A tryptophan side chain, large and flat, stands on a helix of the target, a bacterial DNA-binding transcriptional regulator of the MarR family. Here a 94-residue minibinder is modified against this protein, and each design is compared with the reference, the best design up to that point. All structures and binding outcomes are computed predictions, not measurements.

Target sequence: MKFAECENHKDSTGLLFWQTYMLWHREVKQALQPYDLTHTQFVILAVVEELSEQGERITQKKISDFSMIDAMTVSSTVRLLEKKGLVRRSPHEADMRANSILNTEEGRNRLKQAMGDVEGVDRSFFFEHDEENARLRTMLSRLLCRSC

Starting binder sequence: SPSAADIFFRFSSADPAERRRLVRQARRENRRLRRRRRRLSRKFARALARAKRSGGKGSRELRRAARELERFIDRNFMALFMWFRLLRAARRSQ

In the starting design, which serves as the initial reference, binder helix 1 lies against target G14, L15 and that tryptophan, W18. Helix 2 runs along the target from D70 to K83, and helix 3 reaches from W18 and Y21 across T38, T40 and Q41 to L80, K83 and K84.

With F44L+D74S, predicted affinity decreases. In the reference, F44 on helix 2 rests against target R79, L80 and K83, and D74 on helix 3 touches target T38. Both replacements are smaller and could leave gaps, but the design has no reliable pose in which to check this. The reference is kept.

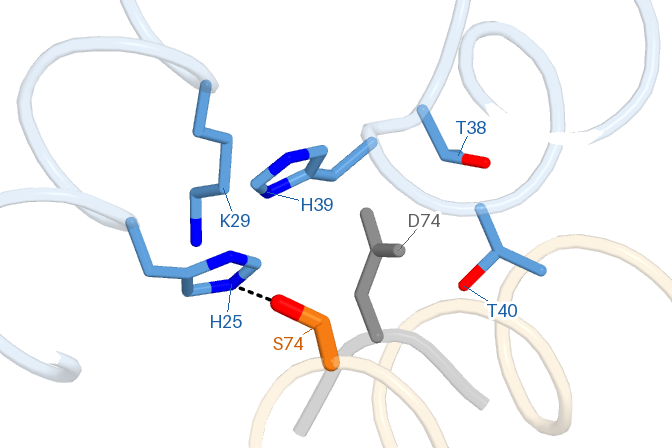
D74S near target H25, K29, T38 and T40, with the old side chain in gray, the new one in orange and target residues in blue. In every panel, a dashed line is a polar contact in that particular model; the text follows the consensus of the predictions, so the two can differ.

S12F+F84Y increases predicted affinity. Neither position, on helices 1 and 3 respectively, makes a lasting contact with the target before or after, so the contacts do not explain the gain. Both substitutions enter the reference.

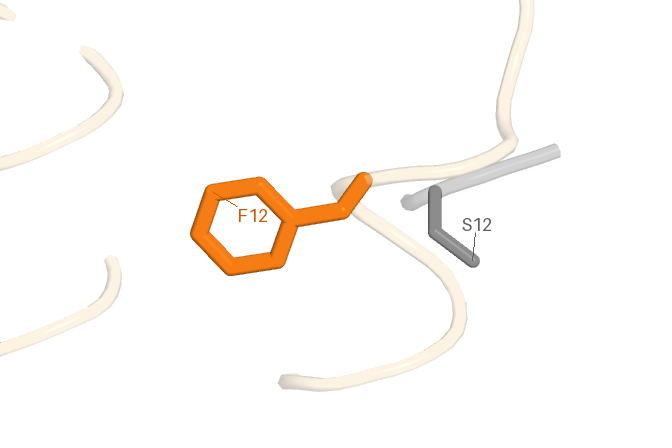
S12F, with no target residue near enough to be drawn.

For E70L+D74E, predicted affinity decreases sharply, and the binder's placement becomes uncertain. E70 on helix 3 hydrogen-bonds to target Q41, lies against L80 and forms a salt bridge with K84. In the current reference, D74 pairs with target K29, touches T38 and has a backbone-mediated hydrogen bond with H25. Leucine cannot supply E70's polar bonds, while glutamate keeps D74's charge at a longer reach. Either change could contribute, and both are dropped.

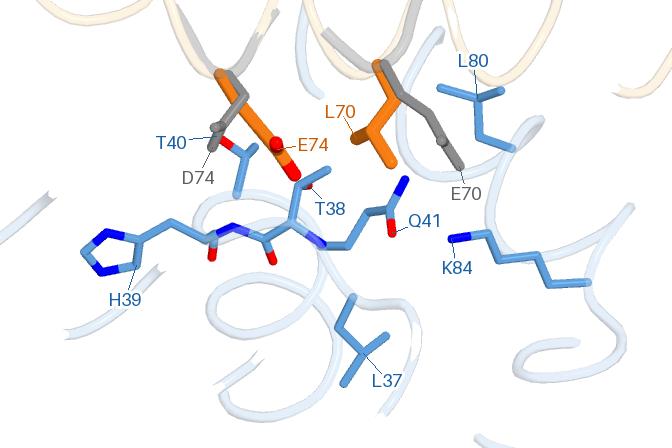
E70L+D74E laid onto the earlier pose, among target T38, T40, Q41, L80 and K84.

F77Q+F81L leaves predicted affinity about the same. On helix 3, F77 leans on target Y21, whereas glutamine touches and hydrogen-bonds to target T73. Position 81 only grazes target M68 with either side chain. A polar bond may be compensating for a lost aromatic contact, and the reference stays.

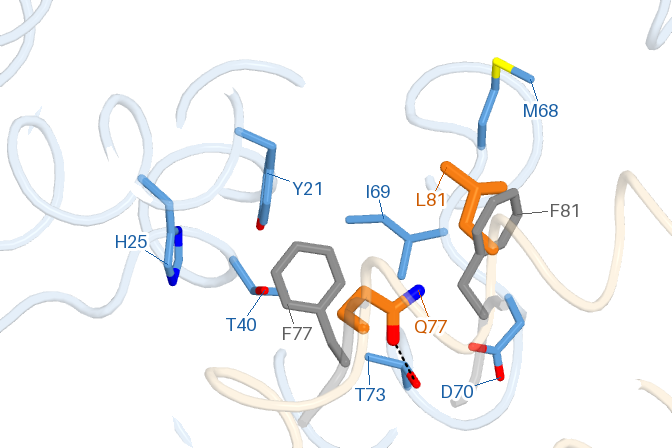
F77Q+F81L with target Y21, M68, I69 and T73.

Predicted affinity decreases with F44L+F81T, which yields no dependable pose and is set aside. F81 has little contact to lose at target M68, while F44 covers target L80 and its neighbors R79 and K83. A second decrease involving F44L casts suspicion on the loss of that ring, although F81T may contribute.

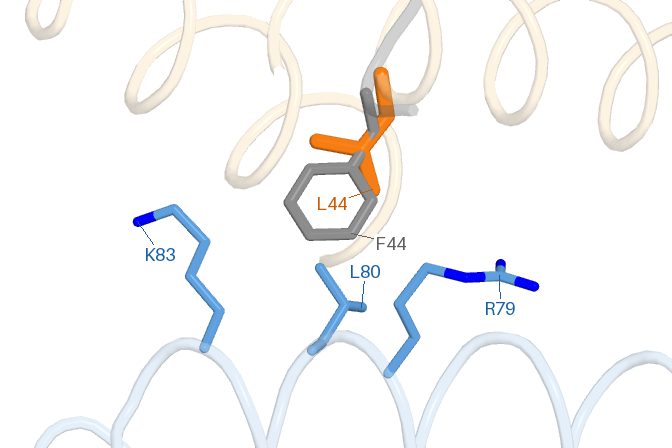
F44L beside target R79, L80 and K83.

R67N+E70L brings a large decrease in predicted affinity. R67 on helix 3 forms a salt bridge with target D36 but also sits near the like charge of target K84. Asparagine would remove both the attraction and the repulsion, and leucine again gives up E70's bonds to target Q41 and K84. The model cannot settle on a binding position, and neither substitution is kept.

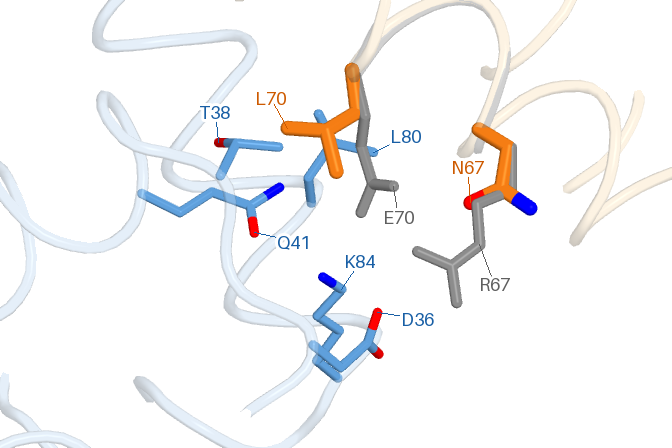
R67N+E70L superimposed on the earlier pose, with target D36, Q41, L80 and K84.

Under S41L+E70K, predicted affinity also decreases steeply. S41 on helix 2 hydrogen-bonds to target S76, which leucine's side chain cannot do, and lysine at 70 would put a positive charge beside target K84. Repulsion is plausible, though the pose is too uncertain to show it. The reference stands.

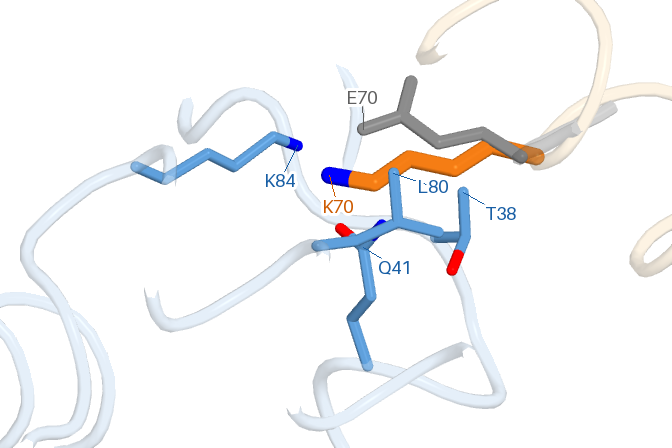
E70K placed on the earlier pose, near target T38, Q41, L80 and K84.

F9S+M82L makes no appreciable difference to predicted affinity and is not adopted. On helix 1, F9 sits over target G14, while serine touches L15 instead. On helix 3, leucine takes over methionine's contact with target W18, as suits a nonpolar side chain of similar size. At this stage, the ring at 9 appears dispensable.

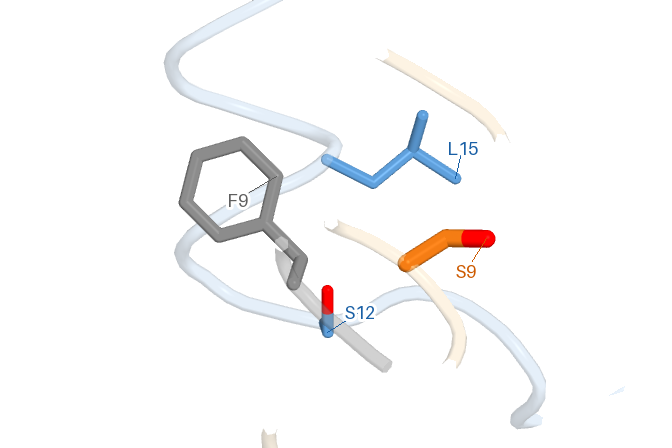
F9S near target S12 and L15, with the old binder laid onto the new pose.

Predicted affinity holds steady with S3K+M82F. S3, in the binder's N-terminal loop, only brushes target W18, and lysine makes no persistent contact there. Phenylalanine at 82 meets W18 just as methionine and leucine do, suggesting that several nonpolar shapes fit. The reference is unchanged.

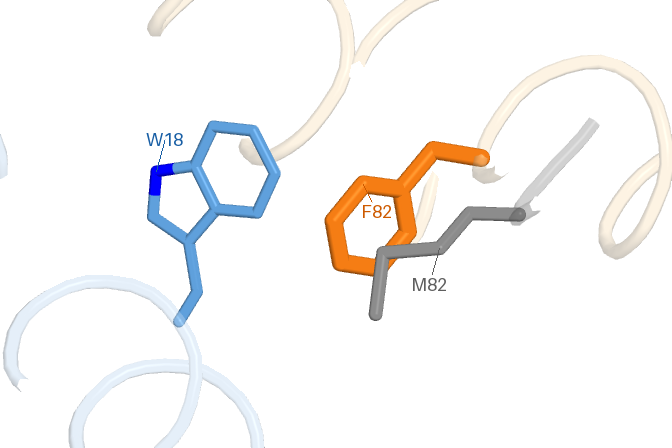
M82F against target W18.

L69E+F77L decreases predicted affinity and leaves the binding position unresolved. L69 on helix 3 makes a hydrophobic contact with target L80, and F77 touches target Y21. Since position 77 tolerated glutamine in another pairing, a charge against L80 is the likelier problem, but the effects are not separated. The design is discarded.

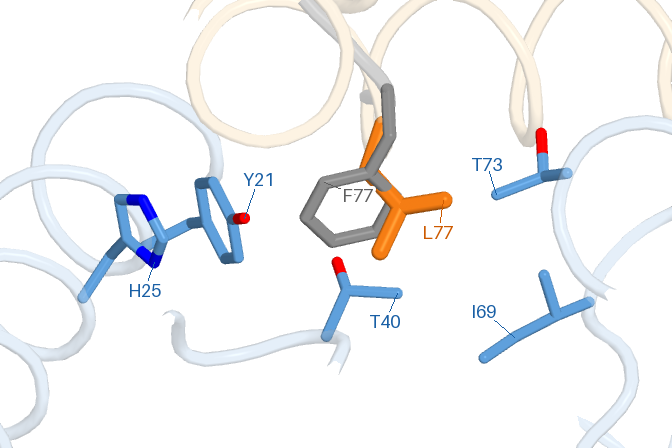
F77L among target Y21, H25, T40, I69 and T73.

With S3D+D74A, predicted affinity decreases greatly, and no trustworthy pose emerges. S3 has only a glancing contact with target W18, whereas alanine at 74 cannot maintain the salt bridge to target K29 and offers less surface to T38. That points toward D74A, without excluding an effect of the new charge at 3. Neither is retained.

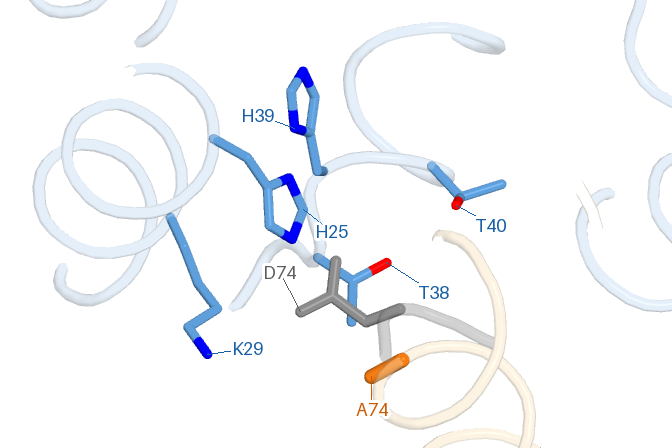
D74A with target H25, K29, T38 and T40.

F9L+A66V has no clear effect on predicted affinity. Leucine at 9 preserves the contact with target G14 and adds L15. On helix 3, A66 touches target K83, while valine touches L80. These exchanges of nonpolar contacts seem roughly equivalent, so the reference remains.

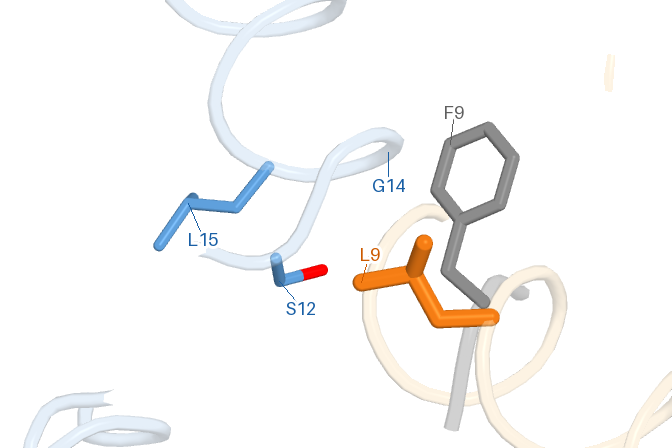
F9L near target S12, G14 and L15.

Predicted affinity increases with S3P+D6M. Proline settles against target W18, which serine hardly reached. On helix 1, D6 has no regular partner, but methionine lies on target G14 and L15. Both substitutions bring nonpolar surface to a hydrophobic patch, a plausible source of the gain, and the pair is carried forward.

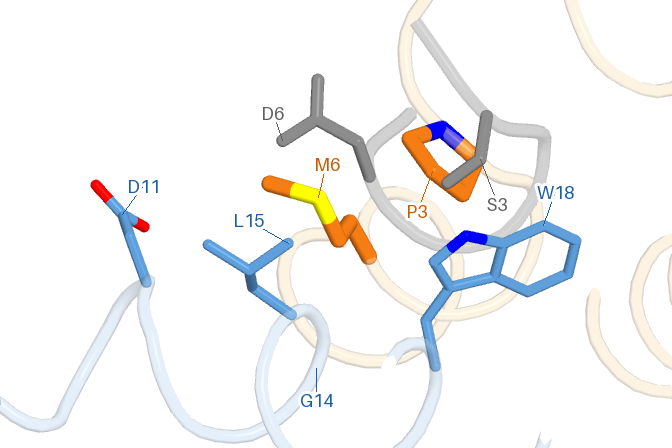
S3P+D6M with target D11, G14, L15 and W18.

M78T+R85N produces a large increase in predicted affinity. M78 on helix 3 contacts target F17, W18 and Y21. Threonine gives up F17 but keeps the other contacts and adds a hydrogen bond to Y21. Farther along the helix, R85 has no stable partner, whereas asparagine rests on target M68 and hydrogen-bonds to its backbone.

The surroundings change too. Binder Y84 now meets target M68 and I69, while binder P3, M6 and D74 lose their packing against target W18, L15 and K29, respectively. Short polar side chains may let helix 3 seat more snugly, though neither substitution can be credited alone. This design becomes the reference.

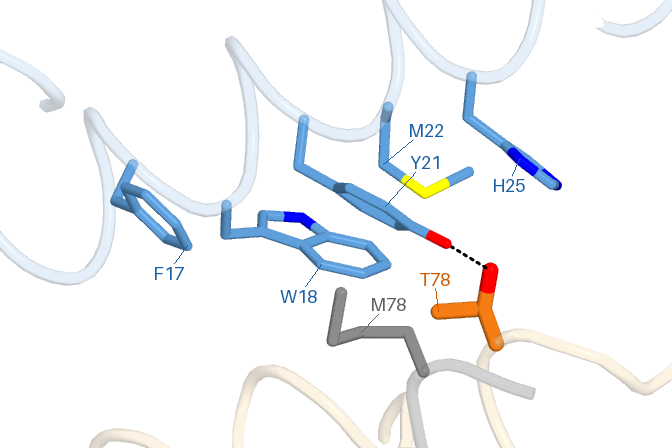
M78T among target F17, W18, Y21, M22 and H25.

F9R+L62I decreases predicted affinity. F9 now covers target G14 and F17, whereas arginine lies against L15 and W18. Binder F8 and F12 pick up target W18 and G14, respectively, suggesting a shift of helix 1. On helix 3, isoleucine at 62 keeps leucine's contact with target K83, but binder A66 loses its own. Since serine and leucine were tolerated at 9 in an earlier reference, the cost may come from the charge, the changed setting or L62I. The pair is rejected.

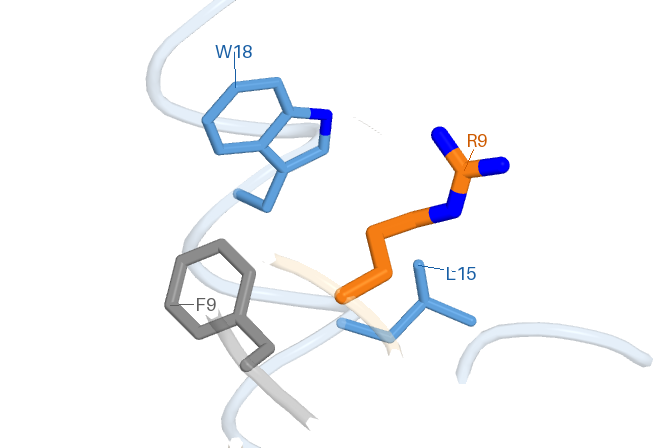
F9R beside target L15 and W18, with the old binder overlaid on the new pose.

For F44L+F77H, predicted affinity decreases. Leucine at 44 still reaches target R79 but loses L80 and K83. F77, which in this reference lies on target T40 and I69, gives way to a histidine that touches H25, H39 and T40 and hydrogen-bonds to T40. The reduced coverage at 44 offers an explanation consistent with the earlier F44L designs. Both phenylalanines stay.

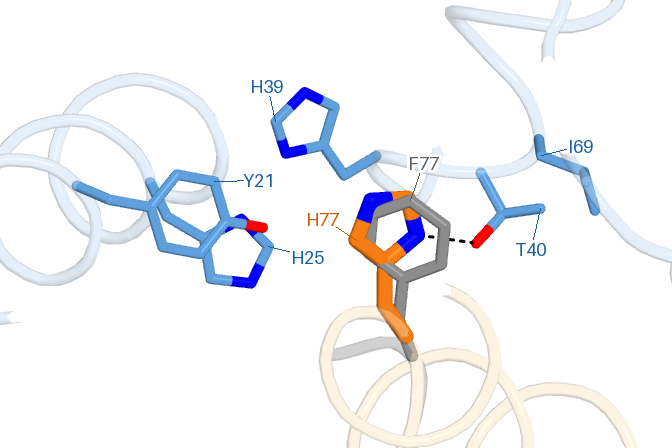
F77H with target Y21, H25, H39, T40 and I69.

R34Q+R37L, both on helix 2, increases predicted affinity. R37 forms a salt bridge with target D70, hydrogen-bonds to T73 and lies against M72 and T73. Leucine keeps only the packing, but glutamine at 34 hydrogen-bonds to target D70, where R34 had no consistent contact. Binder R38 also comes to rest on target M72. The helix seems to divide the work, with a nonpolar side chain at the methionine and a polar one at the aspartate. Both substitutions join the reference.

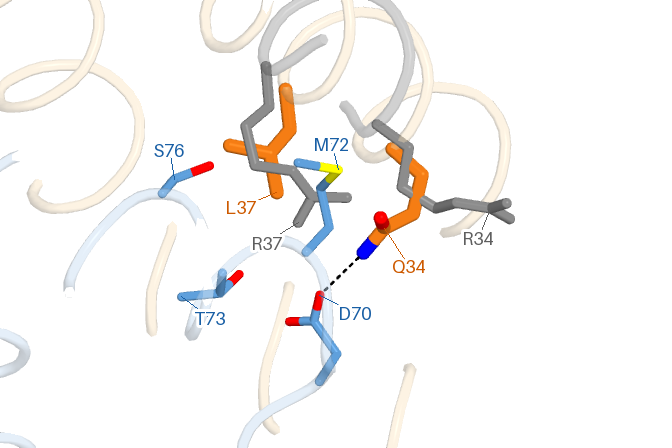
R34Q+R37L with target D70, M72, T73 and S76.

Predicted affinity decreases dramatically with E70L+D74T, and the pose is no longer well defined. E70 bonds to target Q41 and K84 and touches T38 and L80, while D74 pairs with target K29 and touches T38. Leucine would relieve E70's proximity to the negative target D36, but losing the salt bridges probably outweighs that relief. The reference is retained.

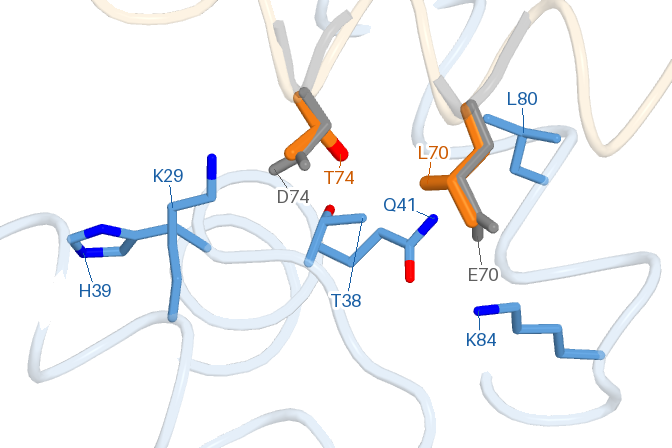
E70L+D74T mapped onto the earlier pose, with target K29, T38, Q41, L80 and K84.

The best design overall carries S3P+D6M+S12F+R34Q+R37L+M78T+F84Y+R85N. Its predicted affinity is far higher than that of the starting design, and its interface is modelled with confidence.

Final binder sequence: SPPAAMIFFRFFSADPAERRRLVRQARRENRRLQRRLRRLSRKFARALARAKRSGGKGSRELRRAARELERFIDRNFTALFMWYNLLRAARRSQ

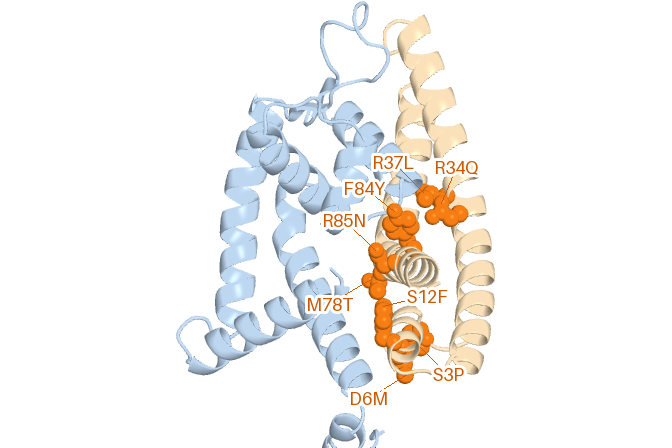
The final complex, with the target in pale blue, the binder in pale orange and side chains that differ from the start as orange spheres.

Against this target, the predictions favor keeping the acidic pair on binder helix 3, with E70 facing target Q41 and K84 and D74 facing target K29. Every design that alters either has lower predicted affinity, even with glutamate at 74, although each also carries a second substitution. Nearby, they favor a broad aromatic side chain at binder 44 across target R79, L80 and K83, and a nonpolar one at 69 against target L80.

The predicted gains come with short hydrogen-bonding residues at binder 78 and 85, for target Y21 and the M68 backbone, and with glutamine at 34 and leucine at 37, for target D70 and M72. Binder F77, F81 and Y84 cover the surface around target I69, while nonpolar P3, A5 and F9 suit the patch formed by target G14, F17 and W18. Position 82 accepts several hydrophobic side chains. The changes to avoid, on these predictions, are removing or reversing the charges at binder 70 and 74, shrinking F44, and probably placing a charge at 9 or 69.